# Antibody substitutions against a Thiotrichales PH domain-containing protein

Target sequence: MTFKFMSEVFYFHFNVHGQRFEVQMERESLLENWFLTVKNTDSKETLASFMGQKTLVPDRQTAETILRQYVKE

Starting antibody Fv: VH: QVQLVQSGAEVKKPGSSVKVSCKASGGFSDDFAISWVRQAPGQGLEWMGGIIPILGLFNYAQKFQGRVTITADESTSTAYMELSSLRSEDTAVYYCARLIPVGNFVKAMDVWGQGTMVTVSS VL: QSVLTQPPSVSGAPGQRVTISCTGGNSNSGGRITFHWYQQLPGAAPKLLIYGNDKRASGVPDRFSGSQSGTSASLAITGLQADDEADYYCQSYDRNVQEEFFGGGTQLTVL

The site on this PH domain-containing protein spanned a strand from Leu47 to Gly52, a helix including Ile66, Gln69 and Tyr70, and nearby strands and loops. Antibody residues are marked HC (heavy chain) or LC (light chain) and numbered sequentially along each chain; unmarked residues are the target's.

All structures and binding changes here came from a computer model's assessment of each mutant's interface, and none was measured. Each mutant was built on and compared with the reference, the best design up to that point.

## LC glutamine 98 to isoleucine

LC Gln98, in CDR-L3, lay against Ala48 and Ser49 and hydrogen-bonded to the Ser49 backbone. With isoleucine, predicted affinity was neither gained nor lost, so the reference stood. Isoleucine, which has no polar side-chain atoms, kept only the Ala48 contact, suggesting that the hydrogen bond contributed little.

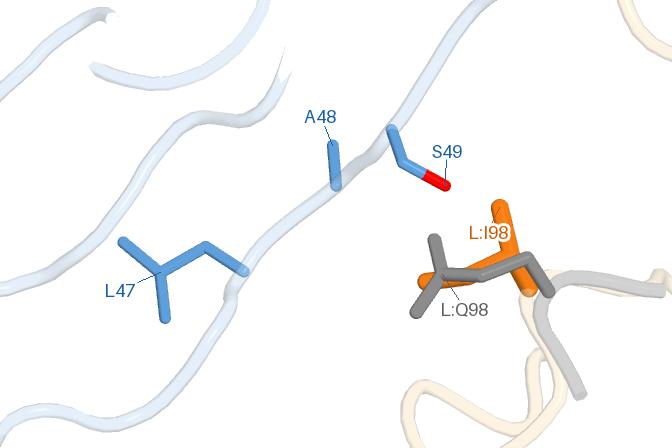
LC glutamine 98 to isoleucine beside Leu47, Ala48 and Ser49, with the old side chain gray, the new one orange and target residues blue. Throughout, dashed lines are the polar contacts of just the one model drawn; the text counts only contacts that most of the models share.

## LC tyrosine 93 to leucine

LC Tyr93, also in CDR-L3, only grazed Ala48. After the substitution, predicted affinity was higher, and this mutant became the reference. Leucine made no lasting target contact, but HC Phe105 in CDR-H3 now reached Ala48. The benefit was probably indirect, perhaps a change in how the loops settled together.

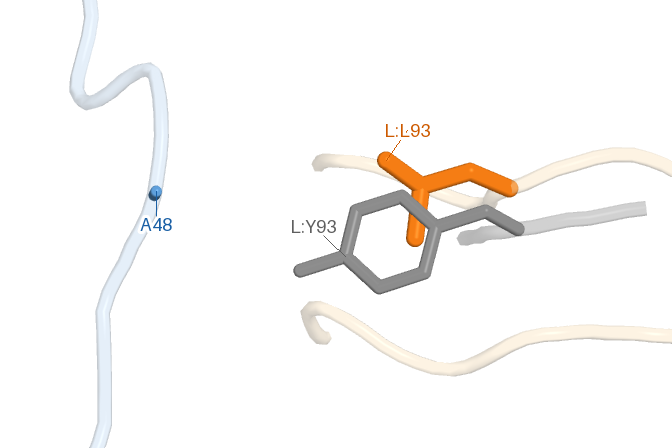
LC tyrosine 93 to leucine near Ala48.

## HC leucine 57 to tryptophan

HC Leu57, in CDR-H2, nestled among Leu36, Phe50 and Ile66. The computed outcome for tryptophan was a large loss, and it was discarded. The mutant could not be placed reliably on the target, so its contacts were unknown. The bulky double ring plausibly overfilled this hydrophobic pocket.

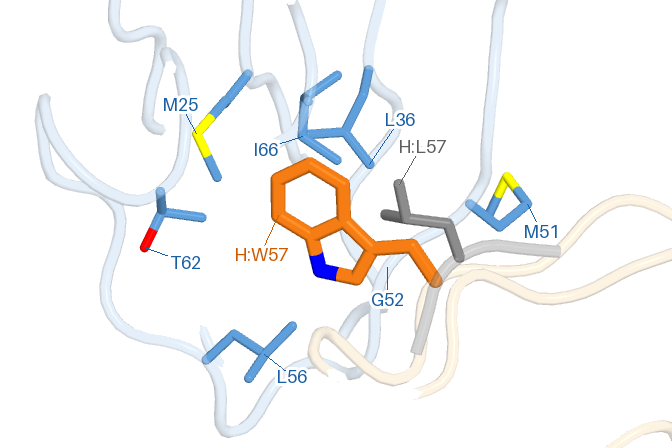
HC leucine 57 to tryptophan with target residues including Leu36, Met51 and Ile66.

## LC arginine 95 to glutamine

LC Arg95, in CDR-L3, had formed a salt bridge with Glu45 at the start, but in this reference it only brushed Glu45 and Leu47. Glutamine left the modelled interaction about the same and was not kept. It still skimmed Glu45, while HC Phe105 lost touch with Val38 and Ala48. A charge so loosely engaged was apparently dispensable.

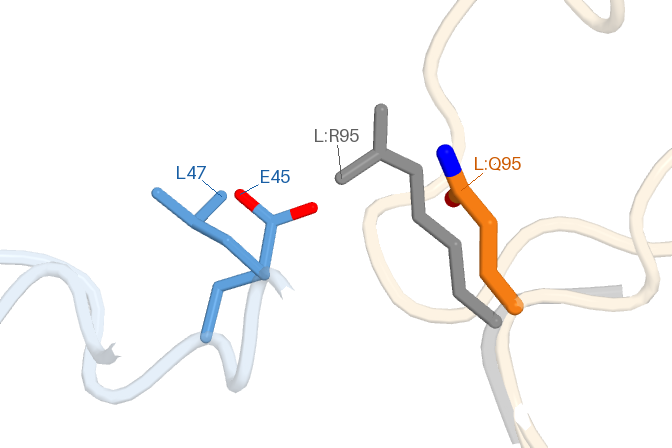
LC arginine 95 to glutamine beside Glu45 and Leu47.

## HC aspartate 30 to serine

HC Asp30, in CDR-H1, hydrogen-bonded to Gln69 through its backbone. In the serine mutant, predicted binding was about as strong as in the reference, which was retained. The hydrogen bond survived, although HC Phe105 left Ala48. A bond made by the main chain likely asked little of the side chain.

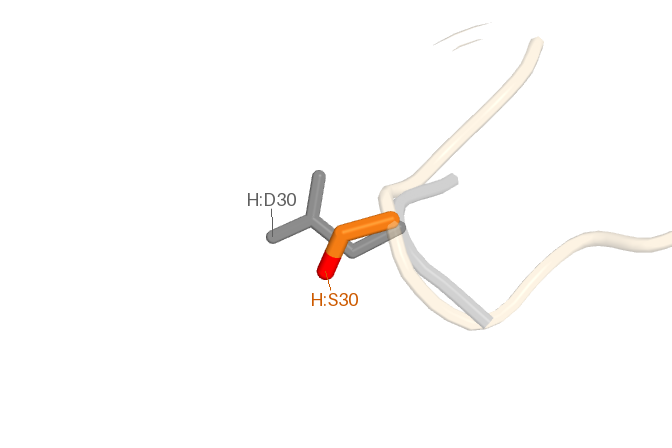
HC aspartate 30 to serine, with no target residue near enough to draw.

## HC asparagine 59 to serine

HC Asn59, in CDR-H2, made only glancing contact with Ser49 in this reference. Predicted binding with serine was on par with the reference, and asparagine stayed. The shorter side chain had no consistent target contact, but there had probably been little to lose.

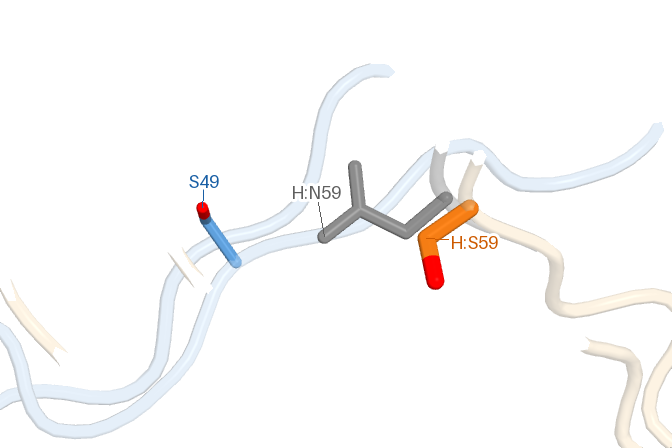
HC asparagine 59 to serine near Ser49.

## HC leucine 57 to methionine

This substitution returned to HC Leu57 and its pocket of Leu36, Phe50 and Ile66. Predicted affinity was lost as a result, and leucine was retained. The model found no dependable bound arrangement. Methionine is hydrophobic and similar in volume, but longer, unbranched and more flexible, so the pocket seemed to select for shape too.

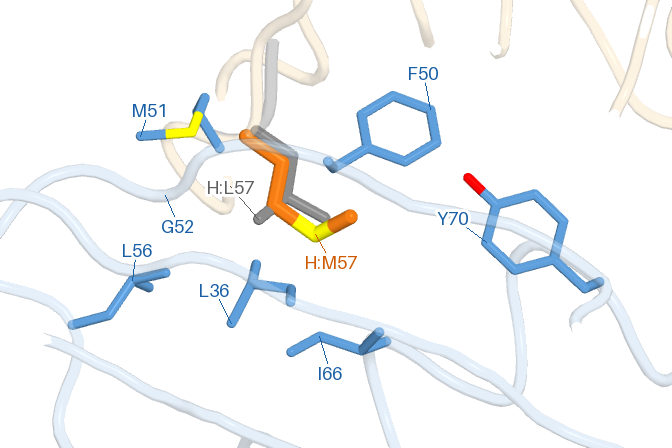
HC leucine 57 to methionine with target residues including Leu36, Phe50 and Ile66.

## HC phenylalanine 58 to tryptophan

HC Phe58, in CDR-H2, rested against Met51 and Gly52 and shared a backbone-to-backbone hydrogen bond with Met51. After the substitution, predicted affinity was much higher, making this the new reference.

Tryptophan preserved those contacts and extended to Asn33 and Gln53. Elsewhere, HC Ile52 met Phe50, HC Phe105 left Ala48, and LC Gln98 moved its hydrogen bond from the Ser49 backbone to that of Thr46. Either the broader ring or this wider resettling could have helped.

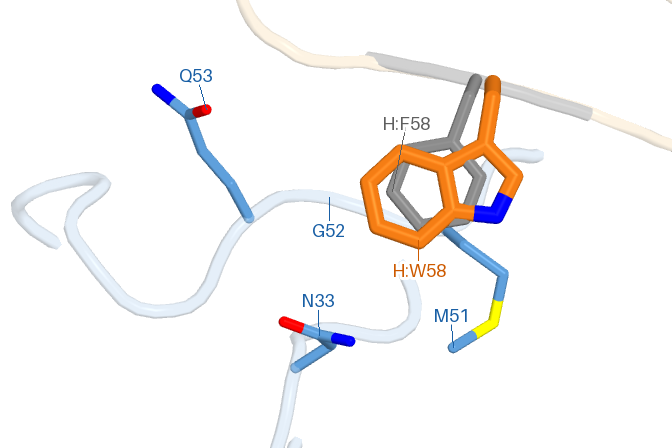
HC phenylalanine 58 to tryptophan beside Asn33, Met51, Gly52 and Gln53.

## HC tryptophan 58 to valine

HC Trp58 now covered Asn33, Met51, Gly52 and Gln53. The computed outcome for valine was a wash, and tryptophan stayed.

Valine held only Met51, including the backbone hydrogen bond. HC Gly56 lost its backbone bond with Gln53 and HC Leu55 left Gln69, but HC Asp30 gained a salt bridge with Arg68, HC Ile54 met Thr65, and HC Leu55 met Thr62. These additions may have compensated. Since both a smaller and a larger residue fared better than phenylalanine, size alone could not explain this position.

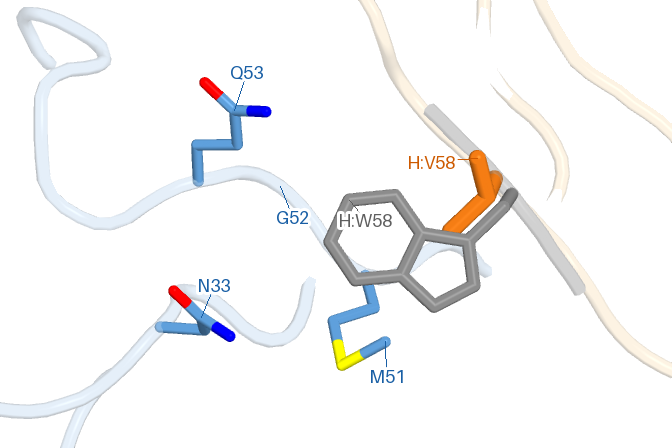
HC tryptophan 58 to valine beside Asn33, Met51, Gly52 and Gln53.

## HC lysine 107 to proline

HC Lys107, in CDR-H3, leaned on Tyr70. Proline greatly weakened the predicted interaction and was rejected.

It still touched Tyr70, but the interface shifted. The contacts of HC Leu55 with Gln69 and HC Phe105 with Phe21 disappeared, as did the backbone bond between HC Gly56 and Gln53. New contacts of HC Asn59 with the Ser49 backbone, HC Pro101 with Tyr70 and HC Asn104 with Phe21 did not make up for it. Proline restricts the backbone and lacks an amide hydrogen, so it may have distorted the loop.

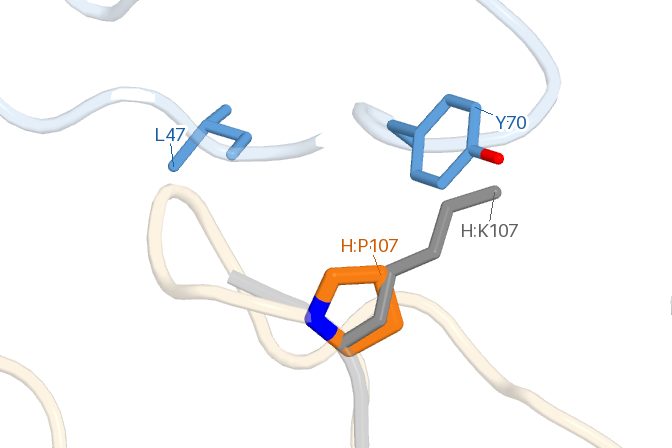
HC lysine 107 to proline near Leu47 and Tyr70, with the old antibody overlaid on the new pose.

## HC valine 102 to glutamate

HC Val102, in CDR-H3, had no stable contact with the target. In the glutamate mutant, modelled binding was weaker than in the reference, so valine remained. Glutamate found no steady partner, even with Lys72 nearby, and HC Phe105 lost Phe21. The charge may have unsettled the loop, though the contacts offered no direct explanation.

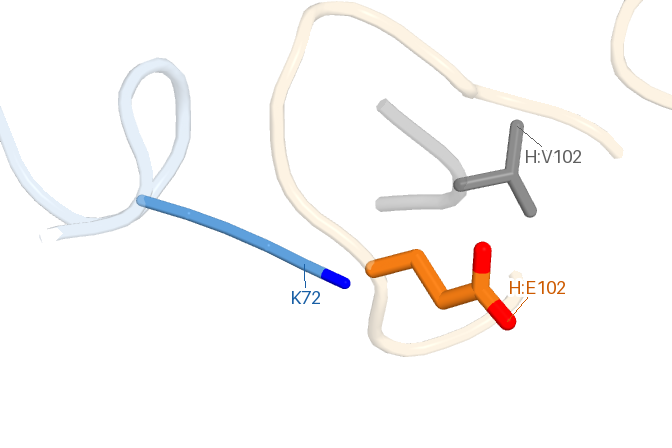
HC valine 102 to glutamate near Lys72.

## LC leucine 93 to tyrosine

LC Leu93 had no persistent target contact, and this substitution restored the original residue. Predicted binding was on par with the reference, which kept leucine. Tyrosine hydrogen-bonded to the Leu47 backbone while LC Arg95 lost its own bond there, and HC Lys107 gained contact with Gln69. That exchange may have evened things out; leucine's earlier advantage apparently depended on the surrounding design.

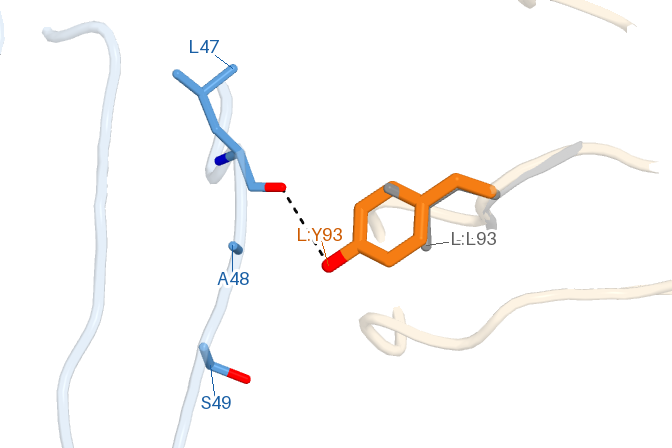
LC leucine 93 to tyrosine beside Leu47, Ala48 and Ser49.

## HC leucine 57 to tyrosine

HC Leu57 still sat among Leu36, Phe50 and Ile66. With tyrosine, much predicted affinity was lost, and the reference was unchanged. Again, no trustworthy complex emerged. A rigid ring with a polar hydroxyl probably fitted poorly in a nonpolar pocket suited to leucine's compact, branched shape.

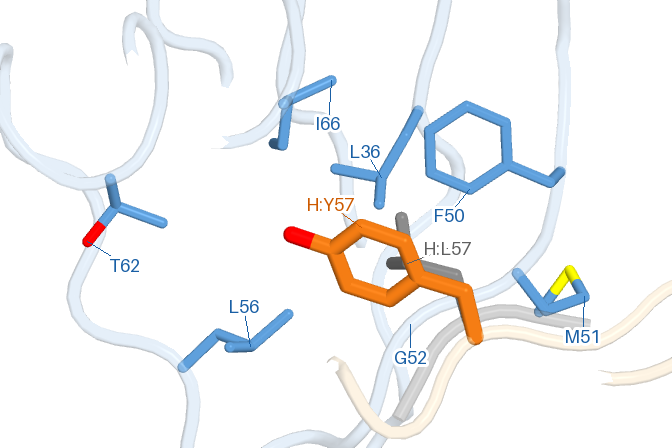
HC leucine 57 to tyrosine with target residues including Leu36, Phe50 and Ile66.

## LC arginine 95 to lysine

In this reference, LC Arg95 lay against Glu45, formed a salt bridge with it and hydrogen-bonded to the Leu47 backbone. After the substitution, predicted affinity was lower, so arginine stayed. Lysine kept the Glu45 interactions but lost the hydrogen bond, which arginine's broad guanidinium group could presumably make alongside the salt bridge. Glutamine had been tolerated earlier, but in a reference where arginine was hardly engaged.

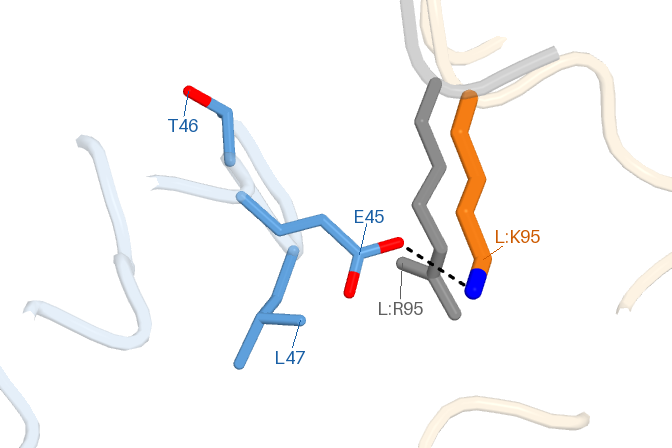
LC arginine 95 to lysine beside Glu45, Thr46 and Leu47.

## HC proline 101 to leucine

HC Pro101, in CDR-H3, just grazed Gln69. The computed outcome for leucine was a gain, and it entered the reference. Leucine settled against Tyr70 and Lys72, HC Asn104 reached Val71, and HC Ile52 traded Phe50 for Tyr70. A longer nonpolar side chain and a freer backbone likely let the loop fit around the end of the helix.

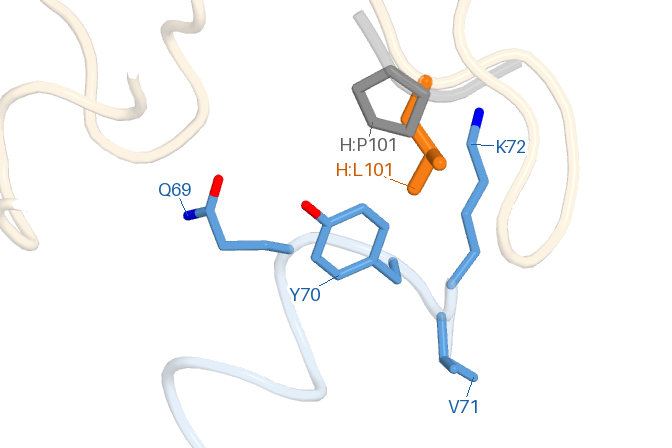
HC proline 101 to leucine beside Gln69, Tyr70, Val71 and Lys72.

## The resulting design

The best design combined LC tyrosine 93 to leucine, HC phenylalanine 58 to tryptophan and HC proline 101 to leucine. It was predicted to bind far better than the starting antibody, with a confidently modelled interface.

Final sequence: VH: QVQLVQSGAEVKKPGSSVKVSCKASGGFSDDFAISWVRQAPGQGLEWMGGIIPILGLWNYAQKFQGRVTITADESTSTAYMELSSLRSEDTAVYYCARLILVGNFVKAMDVWGQGTMVTVSS VL: QSVLTQPPSVSGAPGQRVTISCTGGNSNSGGRITFHWYQQLPGAAPKLLIYGNDKRASGVPDRFSGSQSGTSASLAITGLQADDEADYYCQSLDRNVQEEFFGGGTQLTVL

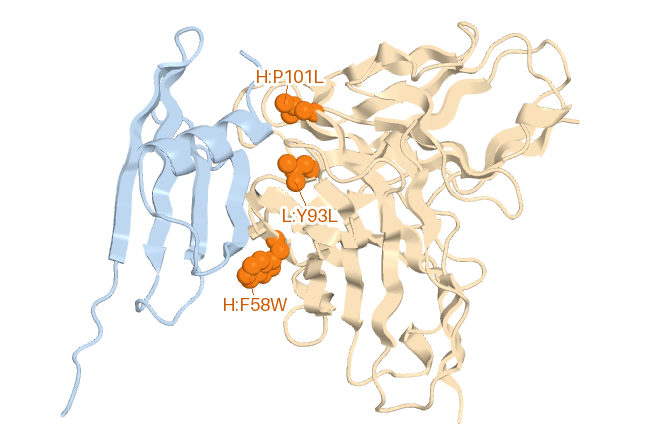
The final complex, with the target pale blue, the antibody pale orange and side chains differing from the start as orange spheres.

## What this target wants from a binder

The predictions favored hydrophobic packing supported by backbone hydrogen bonds. In CDR-H2, that meant leucine at HC 57 for the Leu36, Phe50 and Ile66 pocket, with HC Ile52 and HC Leu55 along the helix. Tryptophan or valine served at HC 58, whose backbone paired with Met51.

In CDR-H3, they favored leucine at HC 101 against Tyr70 and Lys72. HC Phe105, never substituted, filled a nonpolar patch of Phe21, Val38, Leu47, Leu67, Tyr70 and Val71. At LC 95, arginine was preferred to lysine when it could reach the Leu47 backbone. HC 30, HC 59 and LC 98 tolerated the substitutions tried, and leucine at LC 93 helped only in the earlier context.

The predictions argued against aromatic rings or methionine at HC 57, glutamate at HC 102 and proline at HC 107.